Client: A proline sits in a loop of my target, a cupin domain-containing protein, with the binder lying across it. Here are the two chains.

Target: MQRESSDLPLARRVIVGLNDSSASTVIADDRNLPSTRLPNGIVLQELWQQRTIPAEPDDRPEPEWTLGPAAPMQGAVVRILTVPAAKGGEPARPDLHTDPSLHVITMLDGELDFVLQDGDVTLGFGDSIVLRGTMHDLRNLQPRPATFVYTSFPLVEGGLKDH

Starting binder: NRERREELERRAERLEDMMEDFREELDRLAAILDSMSGDDDEELRRAYERNYRFVERMLARVERRHEKVMRELR

Modelled complex:
Amino acid sequence: MQRESSDLPLARRVIVGLNDSSASTVIADDRNLPSTRLPNGIVLQELWQQRTIPAEPDDRPEPEWTLGPAAPMQGAVVRILTVPAAKGGEPARPDLHTDPSLHVITMLDGELDFVLQDGDVTLGFGDSIVLRGTMHDLRNLQPRPATFVYTSFPLVEGGLKDH
Amino acid sequence: NRERREELERRAERLEDMMEDFREELDRLAAILDSMSGDDDEELRRAYERNYRFVERMLARVERRHEKVMRELR
Repeated sequence: MQRESSDLPLARRVIVGLNDSSASTVIADDRNLPSTRLPNGIVLQELWQQRTIPAEPDDRPEPEWTLGPAAPMQGAVVRILTVPAAKGGEPARPDLHTDPSLHVITMLDGELDFVLQDGDVTLGFGDSIVLRGTMHDLRNLQPRPATFVYTSFPLVEGGLKDH
Repeated sequence: NRERREELERRAERLEDMMEDFREELDRLAAILDSMSGDDDEELRRAYERNYRFVERMLARVERRHEKVMRELR
């Protein structure tokens, strides 16, 4: 049978709730999540947004979500990000950026460079990186897309202390 | 001495590179904010304005460190 998928940009999301008998059940099973395509070809899929922490159970009406790439002002967001395959073989110059978020990132597929102000780090399947408001860029040197999941929380405006 | 001065010069150069990174990011955020229309995007505008201030603070810290190094080179 089919054991492989080449269609990683379309994540599946299953949402569990309660049925009429108050038993746990699947209430949604989606393969077309709200998504944003950035000018550089990166695709963001909205997996979950939570405005409240501790979480209110009814705090997740999807039509009210603010789509990426903007950082959350409160609560947390969970997104799946796909970086397109390298084009033409020559790497683009890094375009370092940041935002006032704590990002916890885990690779789901492919290989990706996280370009920093002082060096780079390359991550593959199952590797994780934590970004805490520091300058960074994403660079895919591979001939296939790279995909990761990330959860973001707002940082205080001061960020990391300078030494 | 010559070794200390060379180290300070290398630090100044690194700080200058970092300042350029932050200034380019501020330019990018300003362009995003300038491209926004309508008051219906207030929450999104506030998020980008917060981001702009965040980067401004980081630039200011690097600028202060750079000034300290330049004073030691004088």

Consultant: That proline is the target's P100, and the site around it is made of loops. The binder's first helix lies against target residues L96 to T98, Q117 and M135, while its second runs from M73 past P100 to D162. Nothing here is measured in a lab: structures and outcomes both come from computer prediction. Each mutant is built on the working design, the best so far, and compared with it.

Client: Tell me if E43Q with R57S compromises predicted binding.

Consultant: No, it stays intact. Both sit on the binder's second helix. Position 43 goes from grazing the target's T66 to grazing M73, and position 57 keeps only a faint touch on G158. Neither charge seems to do much, and the working design stays as it is.

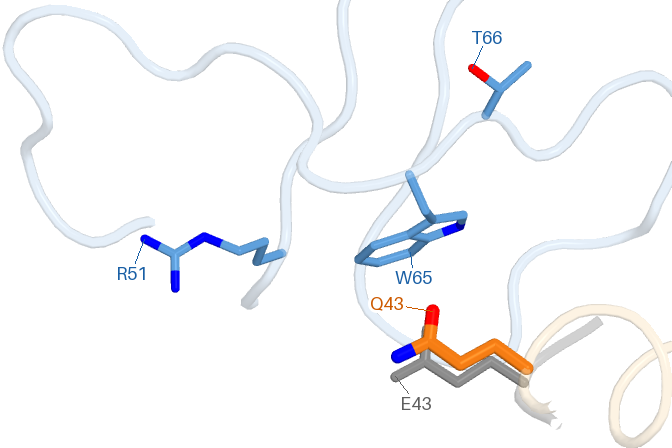
E43Q near target R51, W65 and T66, with the old side chain gray, the new one orange and target residues blue. The close-ups each come from a single predicted structure, whose polar contacts are dashed; only those that persist from model to model count as bonds in the text.

Client: In which direction do L44Y and R57Y push the prediction?

Consultant: Nowhere much. The binder's L44 only brushes target A70, whereas tyrosine rests on L67 and A70. Y57 settles against target G158, but the binder's R61 loses its hydrogen bond to that residue's backbone. The added contact brings no net gain, so neither edit is kept.

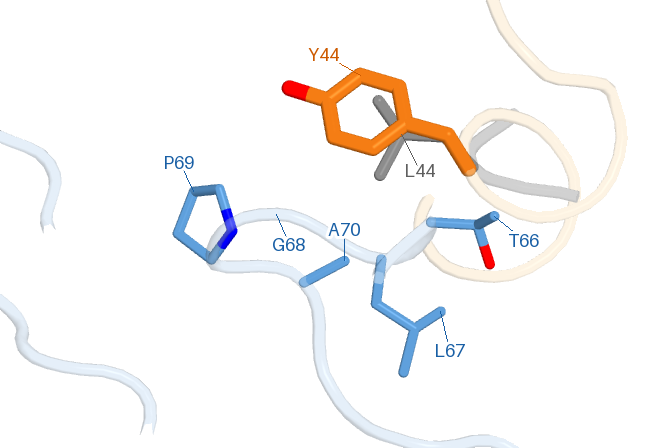
L44Y beside target residues T66 to A70.

Client: Compared with the working design, does the mutant with A47S and R65K have improved predicted binding?

Consultant: Yes, it does. Serine keeps alanine's contact with target M73, and its small hydroxyl adds a hydrogen bond to the A71 backbone. K65 only grazes target D162, where arginine made a salt bridge and also bonded to the H163 backbone. The serine is the likelier cause, though the edits come as a pair. Both enter the working design.

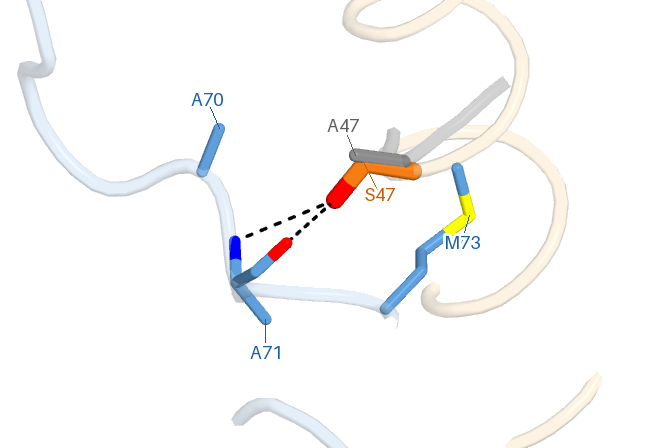
A47S with target A70, A71 and M73.

Client: Does N51Q compromise binding in the model?

Consultant: Yes, severely, and it is dropped. Like asparagine, glutamine in this second-helix position bonds to the target's T98 backbone and lies against D99 and P100. However, the binder's E25 loses its own bond to T98. I infer a tight fit in which an extra methylene is enough to disturb the neighbors.

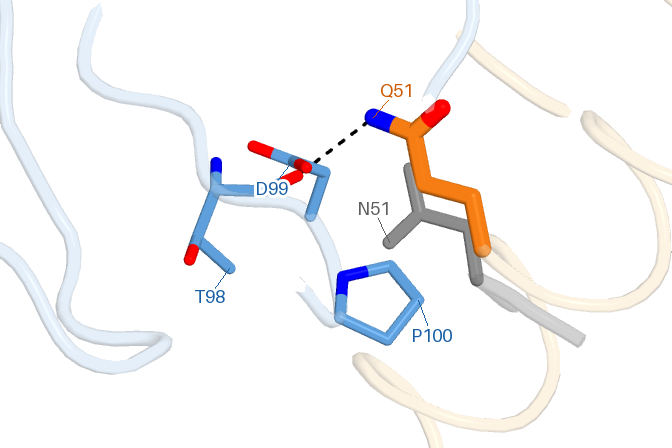
N51Q against target T98, D99 and P100.

Client: Which way does R61Y move predicted binding?

Consultant: Downward, so arginine stays. Late in the second helix, R61 donates a hydrogen bond to the target's L160 backbone. Tyrosine instead leans on K161 and bonds to D162. A long, flexible donor may suit this loop better than a rigid ring.

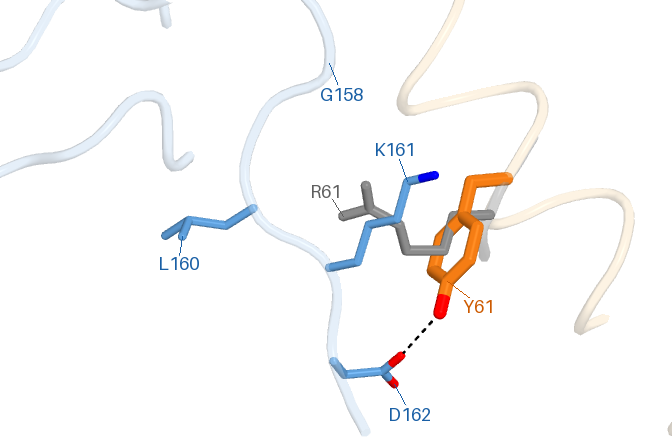
R61Y near target G158, L160, K161 and D162.

Client: Is the R50E version predicted to improve on the working design?

Consultant: No, it declines and is set aside. The binder's R50 lies along target M73 and P100 and bonds to the backbones of P100 and L155. Glutamate cannot donate to backbone carbonyls, and it scarcely reaches M73 and P100. The binder also loses R53's salt bridge to target E157 and Y48's contact with A70.

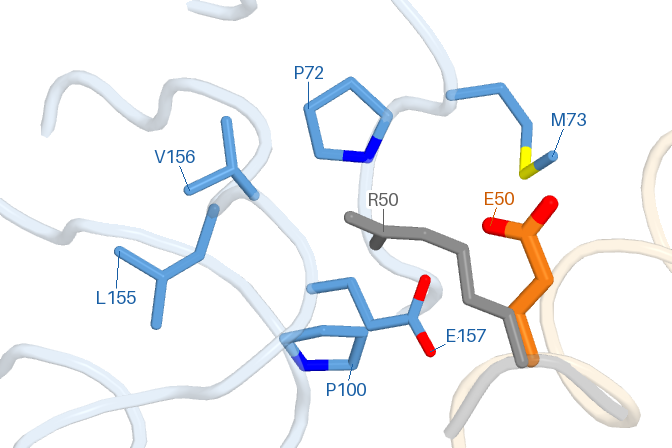
R50E among target P72, M73, P100 and L155 to E157.

Client: Tell me if M18T with S47Y compromises predicted binding.

Consultant: Yes, it does. On the first helix, position 18 skims target Q117 either way. Y47 gives up serine's hold on A71 and M73, lying on P69 and A70 and bonding to the P69 backbone. The binder's E43 gains contacts with target R60 and T66, but its E25, R46 and Y48 all lose some. The bulky ring probably shifts the binder, though its effect is not isolated. Neither edit stays.

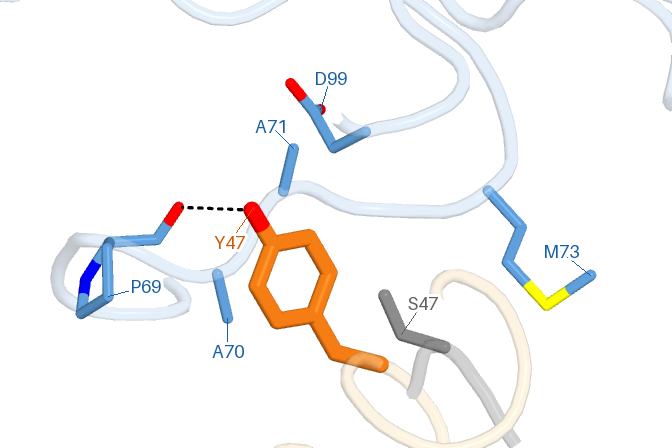
S47Y with target P69, A70, A71, M73 and D99.

Client: In which direction do R46S and N51T send the prediction?

Consultant: Down, and both are discarded. On the second helix, S46 no longer reaches target M73. T51 still rests on D99 and P100 but lacks asparagine's bond to the T98 backbone. The binder's E25, Y48 and R53 lose contacts too. I suspect the missing bond, but either edit could contribute.

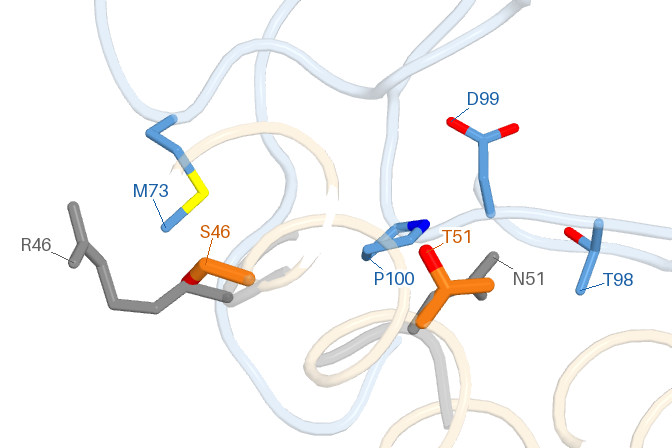
N51T and R46S with target M73, T98, D99 and P100.

Client: Does combining D21V, N51V and R61L improve predicted binding over the working design?

Consultant: No, it falls steeply, and the mutant is dropped. The original side chains bond to target Q117, the T98 backbone and the L160 backbone respectively, which their hydrocarbon replacements cannot do. The model finds no reliable placement for the binder, so I cannot describe new contacts or divide the blame.

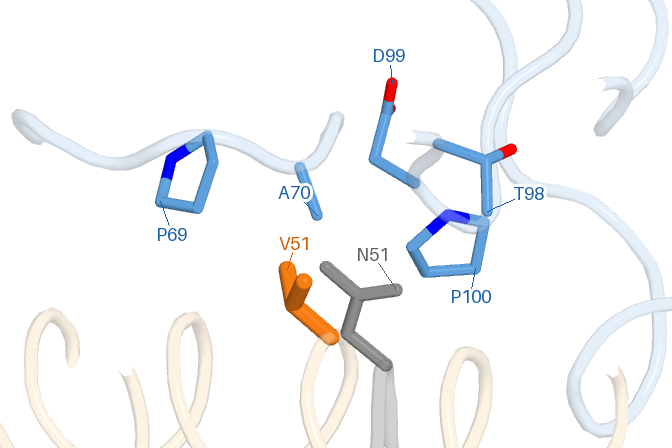
N51V with target P69, A70, T98, D99 and P100.

Client: Is R46L expected to compromise binding?

Consultant: No, it holds about level. Leucine rests against the target's M73 as arginine does, which suggests that this contact needs a stretch of hydrocarbon more than a charge. With no gain, the working design keeps R46.

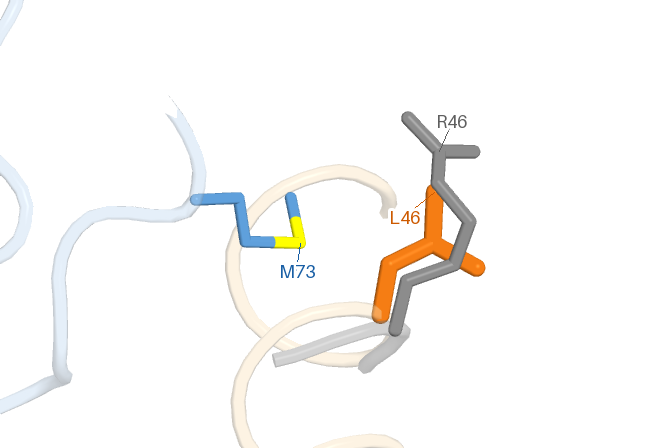
R46L beside target M73.

Client: Where do R28D, R50G and K65Y together push predicted binding?

Consultant: Far downward, so none is kept. The binder's R28 and K65 only graze target H97 and D162, whereas glycine removes all of R50's side-chain contacts and tends to loosen a helix. That makes R50G the natural suspect, but the complex is too uncertain to read and the edits cannot be separated.

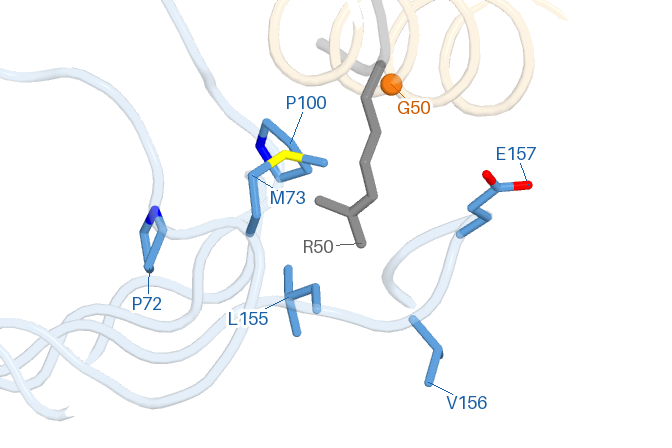
R50G with target P72, M73, P100 and L155 to E157.

Client: Compared with the working design, is R61I predicted to bind better?

Consultant: No, worse. Isoleucine loses the bond to the target's L160 backbone and finds no lasting contact, although the binder's K65 now rests on D162. As with tyrosine, losing that backbone bond seems costly. R61 remains.

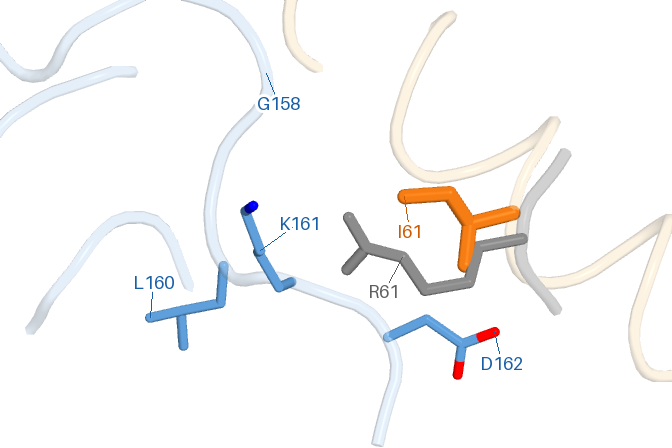
R61I near target G158, L160, K161 and D162.

Client: Tell me if E25T compromises modelled binding.

Consultant: Yes, badly. From the first helix, E25 lies on the target's H97 and bonds to the T98 backbone. Threonine bonds to the L96 backbone instead. The binder's R28, S47 and F54 pick up contacts, but R46 and S47 leave target M73, and S47 loses its bond to A71. The changed attachment seems to unsettle the second helix too, and the edit is dropped.

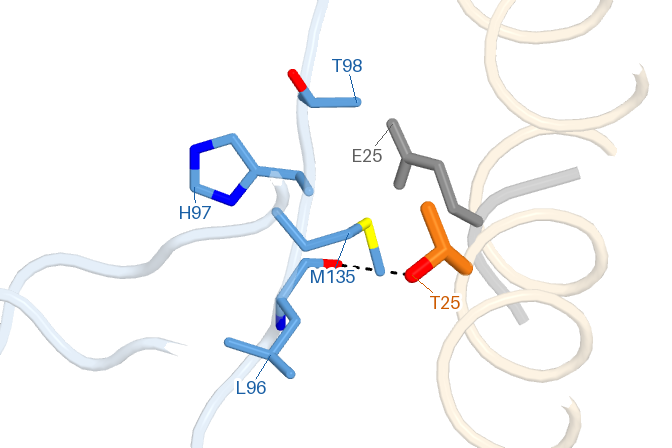
E25T with target L96, H97, T98 and M135.

Client: In which direction does R28K push the prediction?

Consultant: It stays about put. Arginine, on the first helix, only brushes target H97. Lysine lies against D95, forms a salt bridge with it and bonds to the L96 backbone, while the binder's Y48 loses contact with A70. A positive charge suits D95, but there is no net benefit, so R28 stays.

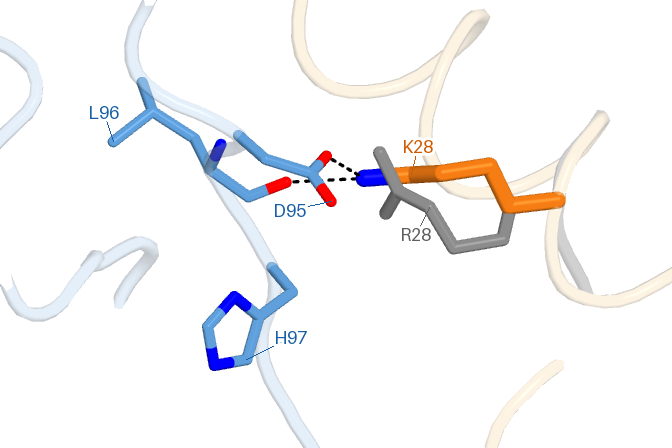
R28K beside target D95, L96 and H97.

Client: Does the mutant with E3T, F22Y and L44V beat the working design in predicted binding?

Consultant: Yes, and all three are carried forward. Position 3, at the binder's start, stays off the target. Y22, on the first helix, keeps an aromatic ring against target M135, and V44 lightly touches L67 as well as A70. These small differences do not explain the gain, and no one edit can claim it.

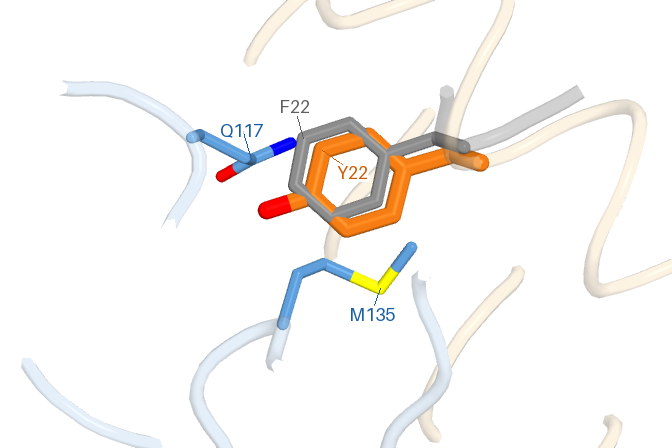
F22Y with target Q117 and M135.

Client: Does N51H compromise predicted binding?

Consultant: Yes, heavily, so it is not kept. Histidine preserves the bond to the target's T98 backbone and the contacts with D99 and P100. The binder's R50 and F54 even gain contacts, with target E157 and L155 respectively, though its D21 loses the bond to Q117. The contacts hardly account for so large a fall. As with glutamine, I suspect the larger side chain fits poorly.

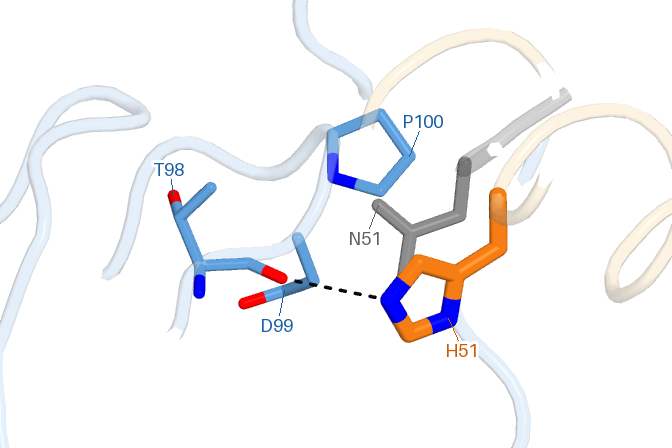
N51H against target T98, D99 and P100.

Client: Which way does E25N push predicted binding?

Consultant: Upward, and it joins the working design. Asparagine keeps glutamate's contact with target H97 and a bond to the T98 backbone. The binder's R28 now forms a salt bridge with D95 and bonds to the L96 backbone, while its E43 loses a salt bridge to the target's R51. Threonine is also short and neutral, so those traits alone are not enough. The amide's ability to keep hold of T98 probably matters.

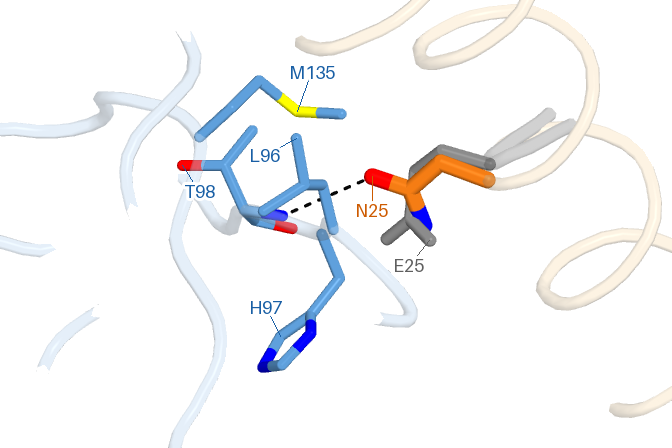
E25N with target L96, H97, T98 and M135.

Client: Which design comes out best overall?

Consultant: That last mutant, which carries E3T, F22Y, E25N, L44V, A47S and R65K. It is predicted to bind far better than the start, with a confidently modelled interface.

Final binder: NRTRREELERRAERLEDMMEDYRENLDRLAAILDSMSGDDDEEVRRSYERNYRFVERMLARVERKHEKVMRELR

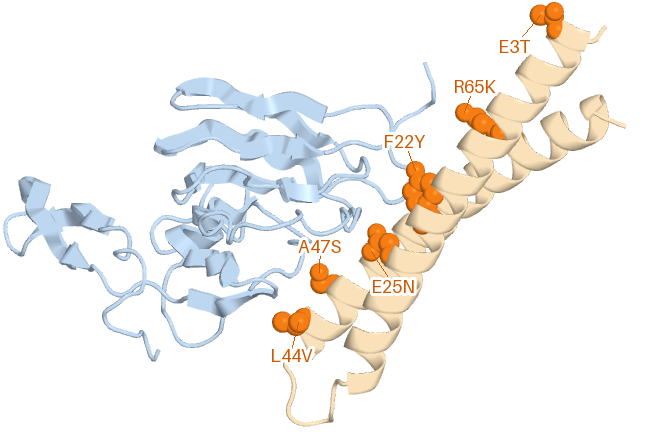
The whole final complex, with the target pale blue, the binder pale orange and side chains that differ from the start as orange spheres.

Client: So what does this target want from a binder?

Consultant: The predictions favor side chains sized to hydrogen-bond with its loop backbones. On the binder, that means asparagine at 25 and 51 for target T98, arginine at 50 for P100 and L155, and arginine at 61 for L160. A small serine at 47 appears to suit A71.

Around these, the final model places the binder's Y22 on target M135 and F54 across T98 to P100, though neither ring is ever removed to test it. The binder's R28, R53 and K65 pair with target D95, E157 and D162. Binder positions 28, 43, 44, 46 and 57 tolerate some substitutions.

The predictions argue against replacing the binder's N51, even with a close relative, and against threonine at 25, glutamate at 50, tyrosine or isoleucine at 61, and probably bulk at 47. They favor preserving the backbone bonds over simply adding contacts.